# Substitutions in a minibinder against an MbcA/ParS/Xre antitoxin

The starting design was a 77-residue minibinder lying along a largely helical surface of an MbcA/ParS/Xre antitoxin family protein from Tahibacter, possibly one domain of it.

Target: MSAPPHQSNSAVLADLARQARTARGELQAAQEAFARRALTLYESLRIIDDSLVQLATHVLGNSVIASTWLCSRNHHLSQRTPLEVLMVGDREAVVNELMRLEHGVY

Starting design: MSLSEFVRDFREYRRGYRRLARILREVREFDGDDDAEELAEEILRLLRSAYRFLMNHQQFVGPEDRREIRRILREVT

Structure prediction before any mutation:
Amino acid sequence: MSAPPHQSNSAVLADLARQARTARGELQAAQEAFARRALTLYESLRIIDDSLVQLATHVLGNSVIASTWLCSRNHHLSQRTPLEVLMVGDREAVVNELMRLEHGVY
Amino acid sequence: MSLSEFVRDFREYRRGYRRLARILREVREFDGDDDAEELAEEILRLLRSAYRFLMNHQQFVGPEDRREIRRILREVT
């Protein structure tokens, strides 16, 4: 341990607060990169299954919300993401979940 | 399109999560300080929010990493 007699507890706390703000910014940046990537995936899905994408966008309000929903764990799908469910071929389960949400999304 | 890009996004996110946990432990060394207590509560809110985000996107987070994420939150709560 060096002897930094010129650094008070207040200064150390201020530095820790600065570090926390930096880490928060890094979380936000990574989350935004994820959201952008999810939207890119959603646009690719639109080419493959336009009617599903139209339904999800309609029910959930917009493509940004729908794309991240597709990549988020859903307890009505047994804690799988809708994307996981689609990838195993169970389109009907995803459509059914969207129809269930329709009353609560407006 | 590659799942590796999503995994990279979540690796970056986990790095920030781990850093926040380390910062929280350092802040808690200032026992009895009102400013430190306030900062600790803010960081804990961020950690809980980040935890929920990570657990809601498990397909991009490996099993070993999910265990680490749970352990870290348990240790600070």

The binder's first helix ran along target residues from R37 and F34 to L16. Its second helix returned past target L13, A20 and R24 to F34, and the following loop met target C71, T81 and E84. All structures and binding outcomes here were predicted by computation, not measured.

## A50R

A50R appeared unfavorable to predicted binding. In the second helix, A50 had only grazed target L27, whereas arginine hydrogen-bonded to target Q31. Binder H57 lost its hydrogen bond to target S72, and binder R8 came near the like-charged target R37. The new bond may not have repaid the cost of accommodating a long, charged side chain. The starting design was kept.

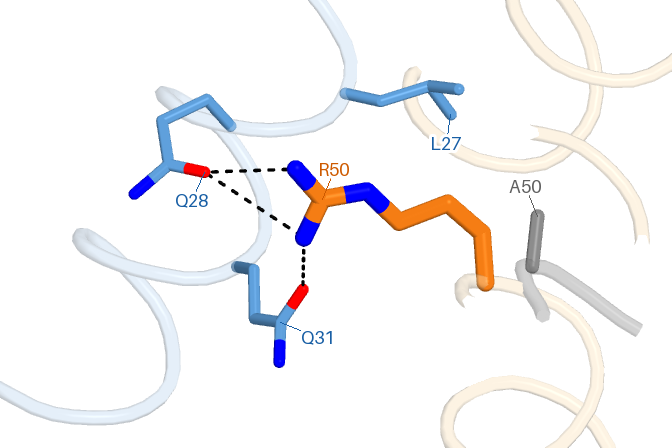
A50R near target L27, Q28 and Q31, with the old side chain gray, the new one orange and target residues blue. Each close-up shows one of several predicted models, with close polar atoms joined by dashes; only those that persist from model to model count as bonds in the text.

## L46I

The L46I candidate was predicted to bind about as tightly as the starting design and was not retained. Both isomers packed against target R24 from the second helix, suggesting that branching mattered little here.

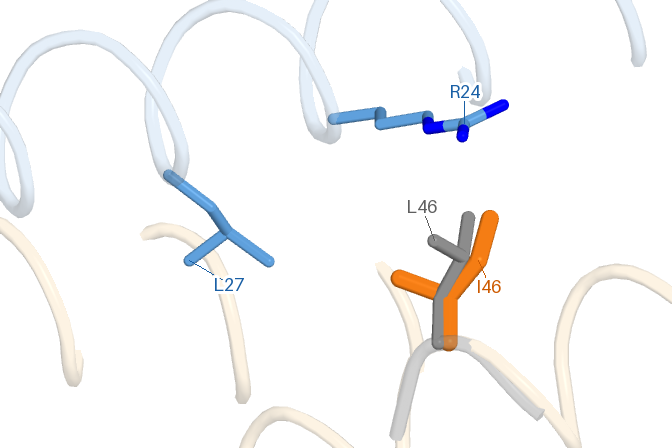
L46I beside target R24 and L27.

## F10M

With F10M, the target was expected to be held more tightly. Both side chains packed against target F34 from the first helix. Binder L3 gained contact with target M87, binder Q59 reached target L83, and binder H57 moved its hydrogen bond from target S72 to the C71 backbone. Flexible methionine may have let the neighboring surfaces settle together better than a rigid ring did. This became the best design so far.

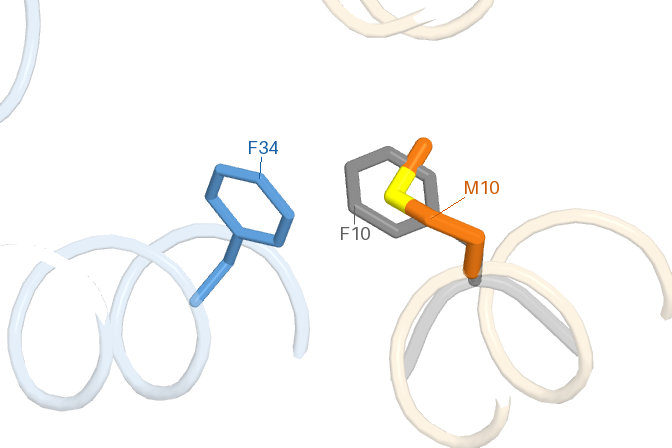
F10M beside target F34.

## E5Q

Added to the F10M design, E5Q seemed inconsequential for predicted binding and was not kept. Near the start of the first helix, E5 had formed a salt bridge with target R37. Neutral glutamine preserved the packing and offered a hydrogen bond instead, so the charge appeared dispensable.

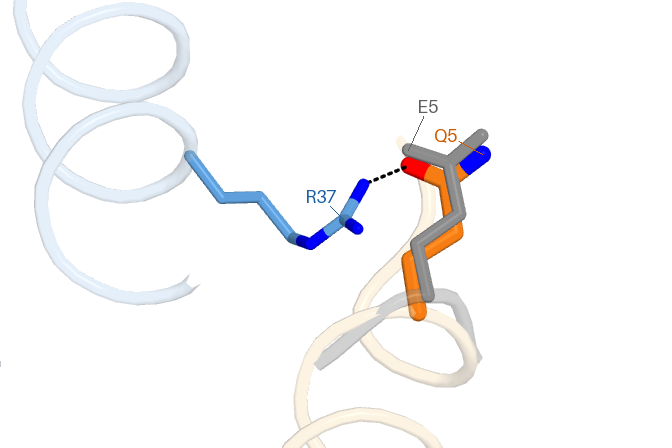
E5Q beside target R37.

## L20F

The L20F candidate bound about as tightly as the best design so far in the model and was set aside. Midway along the first helix, L20 packed against target A20, A23 and L27. Phenylalanine also reached target R24, but the broader contact brought no evident benefit.

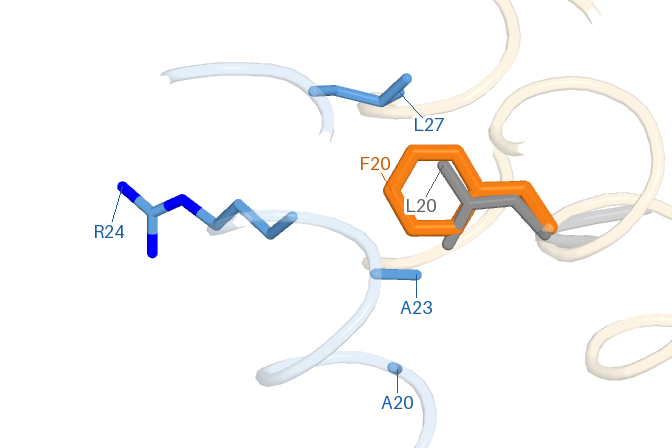
L20F among target A20, A23, R24 and L27.

## Q59G

Adopting Q59G was predicted to weaken the hold on the target, and it was not kept. In the loop after the second helix, Q59 hydrogen-bonded to target T81 and packed against L83 and E84. Glycine left only a faint contact with E84. Lost packing, and perhaps a more flexible loop, could explain the decline.

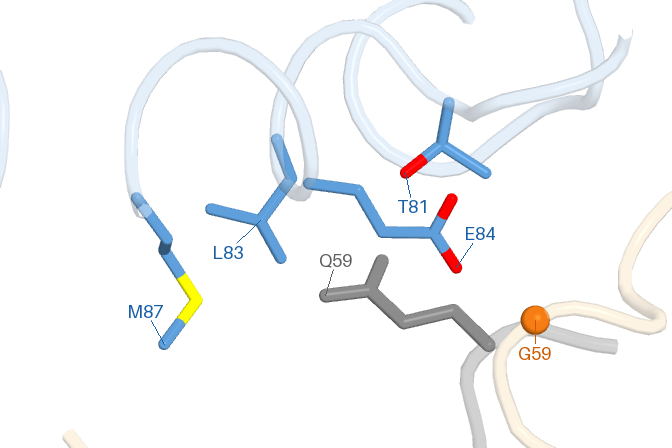
Q59G near target T81, L83, E84 and M87.

## L20W

L20W appeared unfavorable to modelled binding and was dropped. Tryptophan packed against target A23, R24 and L27 and hydrogen-bonded to the backbone of A20, where leucine had only packed. Farther away, binder Q59 and F60 lost contact with target L83. Since phenylalanine was tolerated, the larger indole may have exceeded the available room and shifted the binder.

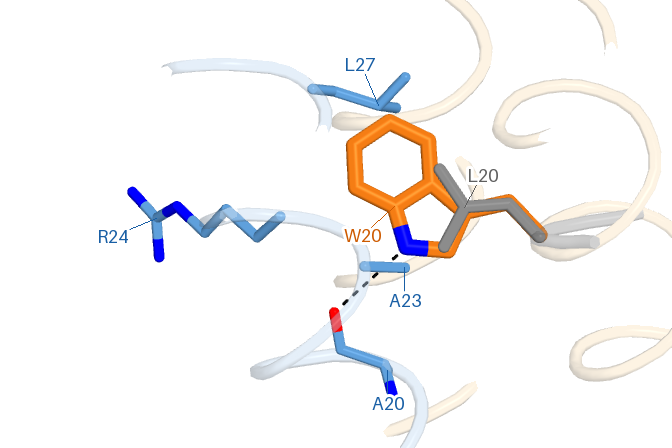
L20W among target A20, A23, R24 and L27.

## E5R

The E5R candidate was predicted to bind about as tightly as the best design so far and was not retained. Arginine still packed against target R37, but replaced the salt bridge with neighboring positive charges. Tolerance of this reversal suggested that the pairing contributed little, perhaps because water screened it.

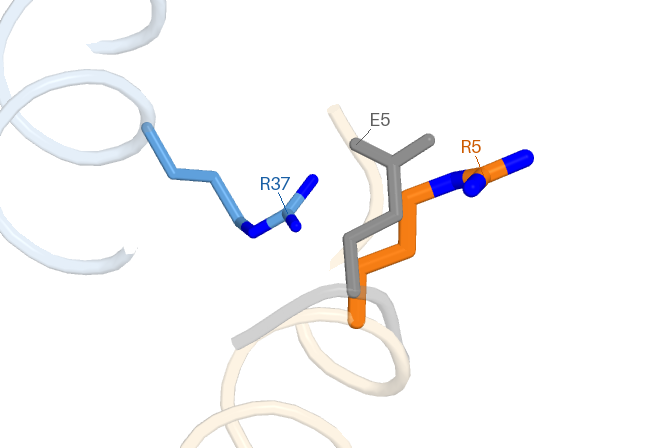
E5R beside target R37.

## Q59Y

With Q59Y, the target was expected to be held about equally tightly, so glutamine stayed. Tyrosine lost the hydrogen bond to target T81 but kept the packing against L83 and E84. Set beside the glycine result, this suggested that covering that surface mattered more than the particular bond.

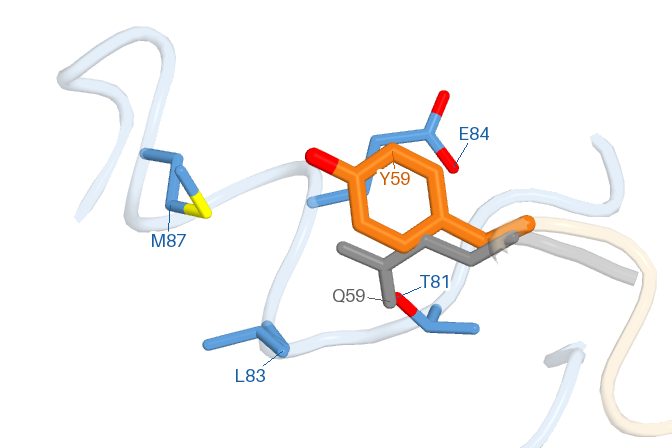
Q59Y near target T81, L83, E84 and M87.

## D33M

D33M seemed to make little difference to predicted binding and was not kept. In the loop between the binder's helices, aspartate had scarcely reached target L13. Methionine packed against target N9 and L13, while binder M1 lost contact with target L41. Added nonpolar surface at this end gave no net advantage.

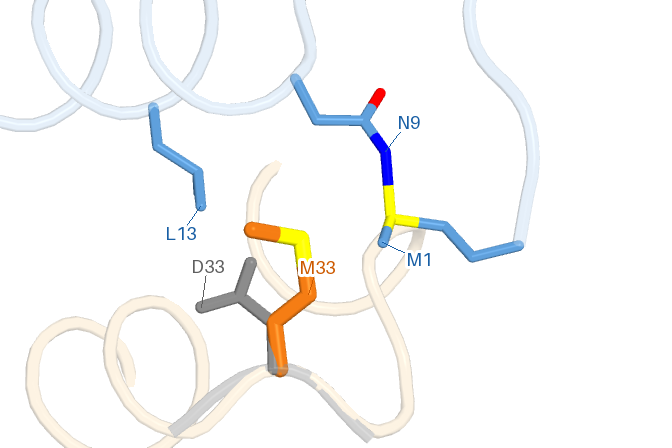
D33M near target M1, N9 and L13.

## F6L

The F6L candidate was predicted to bind more tightly than the best design so far. In the first helix, F6 had packed against target F34, R37, A38 and L41, whereas leucine touched only F34 and R37. Binder D9, however, gained packing against target A33 and a hydrogen bond to the F34 backbone. The smaller side chain may have let the helix seat more closely. F6L was carried forward alongside F10M.

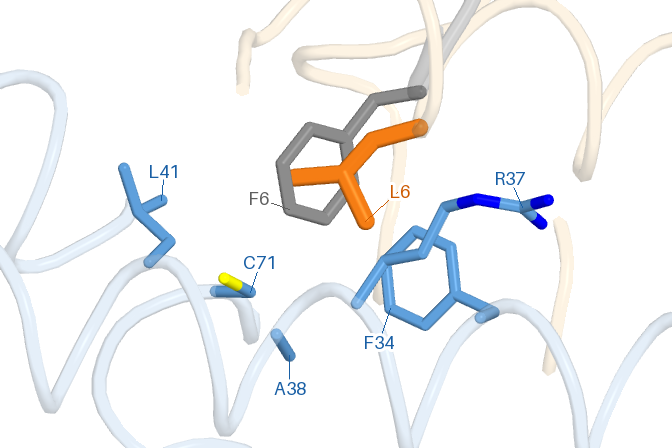
F6L near target F34, R37, A38, L41 and C71.

## E26A

Adding E26A to the F6L/F10M design left the expected hold on the target about the same, and it was not adopted. Alanine packed against target L16 from late in the first helix, as glutamate had. That nonpolar neighbor apparently had no use for the carboxylate.

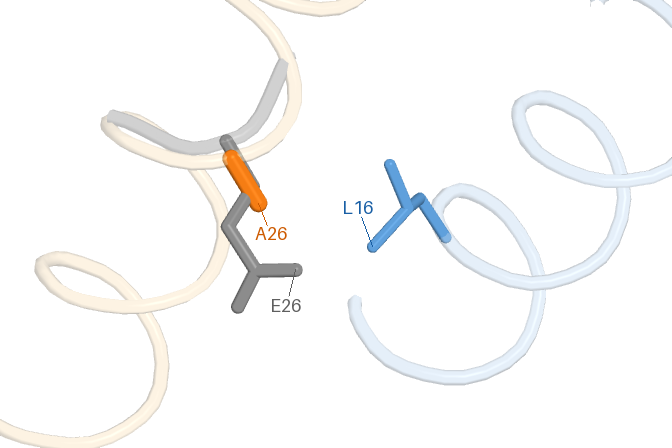
E26A beside target L16.

## R22Y

R22Y appeared inconsequential for computed binding and was set aside. In the first helix, R22 had only brushed target Q19, and tyrosine made no persistent target contact, consistent with a position at the margin of the interface.

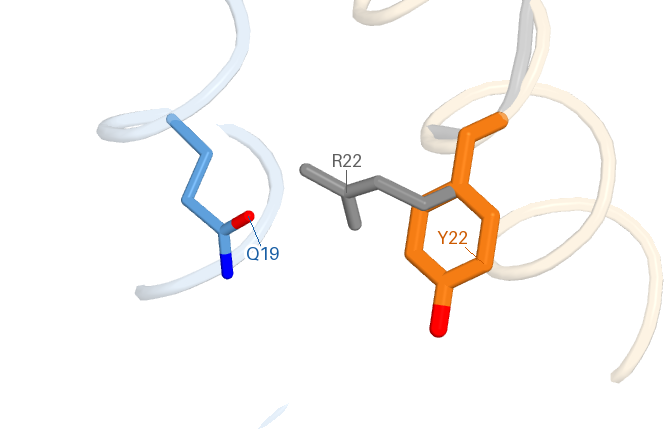
R22Y near target Q19.

## L46A

The L46A candidate was modelled to bind about as tightly as the best design so far and was not kept. Alanine still packed against target R24, and binder L20 now reached that residue too, possibly compensating for the lost bulk. As with isoleucine, the position appeared permissive.

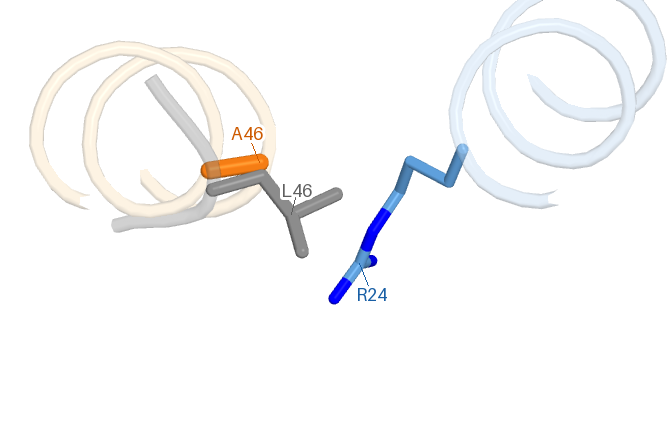
L46A beside target R24.

## F60L

With F60L, the target was predicted to be held far more weakly, and phenylalanine was retained. From the loop after the second helix, F60 had packed against target F34, C71 and L83. Leucine kept F34 and touched S72 but lost C71 and L83. Binder H57 and Q59 lost their hydrogen bonds to the target C71 backbone and T81, respectively, and binder L3 left target M87. The ring probably braced this whole region in a way that leucine could not.

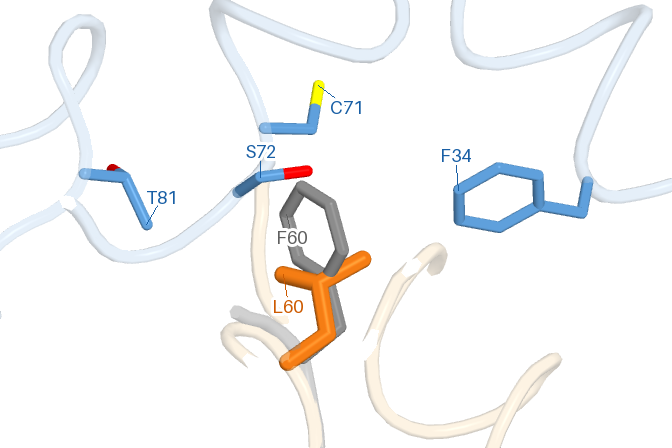
F60L near target F34, C71, S72 and T81, with the old binder laid onto the new pose.

## E5L

E5L seemed to have little effect on predicted binding and was not adopted. Leucine packed against target R37 without the salt bridge, and binder L3 gained contact with target L41. Acidic, neutral polar, basic and nonpolar side chains had thus all served comparably at this position.

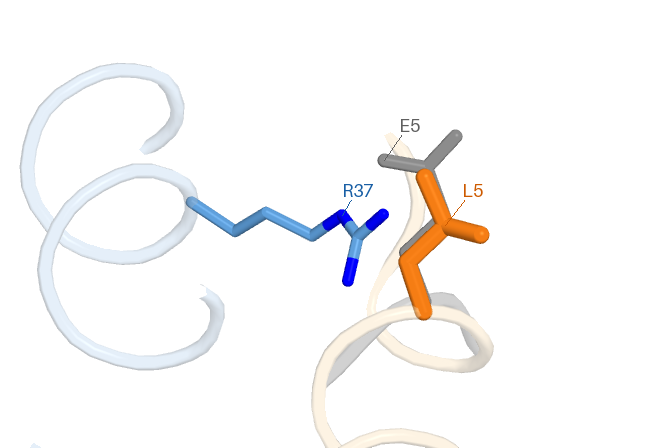
E5L beside target R37.

## R19N

The R19N candidate was expected to bind about as tightly as the best design so far and was not retained. From the first helix, R19 had packed against target A23 and formed a salt bridge with target E26. The shorter asparagine hardly reached either, suggesting that this charge pair also added little.

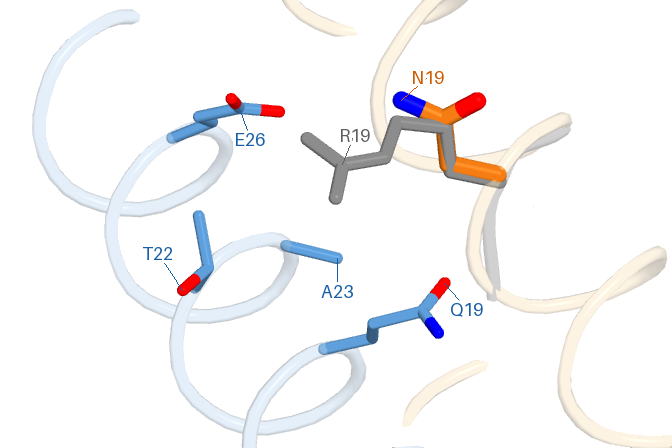
R19N near target Q19, T22, A23 and E26.

## L39M

With L39M, the predicted hold on the target was essentially unchanged, so leucine stayed. Early in the second helix, L39 packed against target L16 and A17, whereas methionine packed against L13 and A17. One nonpolar contact apparently stood in for another.

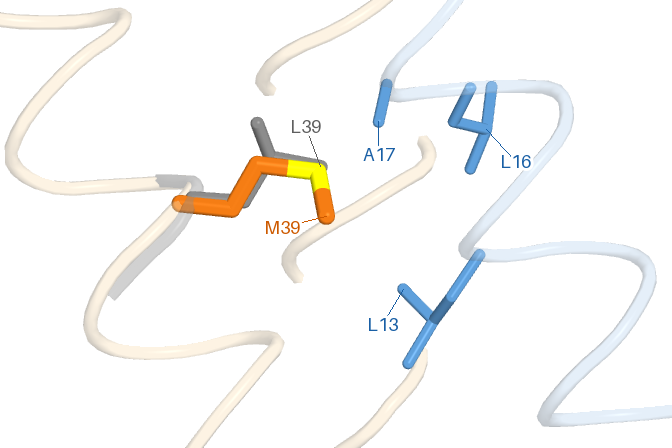
L39M near target L13, L16 and A17.

## The final design

The best design overall carried F6L/F10M. It was predicted to bind far better than the starting design, and its interface was modelled with confidence.

Final design: MSLSELVRDMREYRRGYRRLARILREVREFDGDDDAEELAEEILRLLRSAYRFLMNHQQFVGPEDRREIRRILREVT

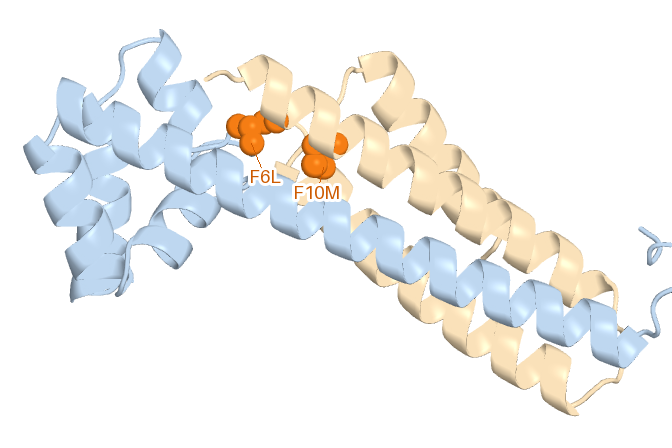
The final complex, with the target pale blue, the binder pale orange and the side chains that differ from the start as orange spheres.

## What the predictions favor

The predictions favored a close nonpolar fit around target F34. Binder positions 6 and 10 did better with leucine and methionine than with phenylalanine, whereas position 60, which also reached target C71 and L83, did far better with phenylalanine than with leucine. Position 59 appeared to need a side chain able to cover target L83 and E84, with glutamine or tyrosine sufficing. Binder D9, Y13, F53 and H57 also lined this region, and I23, V27 and F30 covered the nonpolar stretch around target L13 and L16, although none of these was varied.

The models disfavored glycine at binder position 59, arginine in place of alanine at 50, and tryptophan at 20, where leucine or phenylalanine fitted. Positions 5, 19, 22, 26, 33, 39 and 46 tolerated the substitutions tried, including those that removed salt bridges. Overall, predicted binding seemed to depend more on side chains sized to their sites than on added contacts or charge pairs.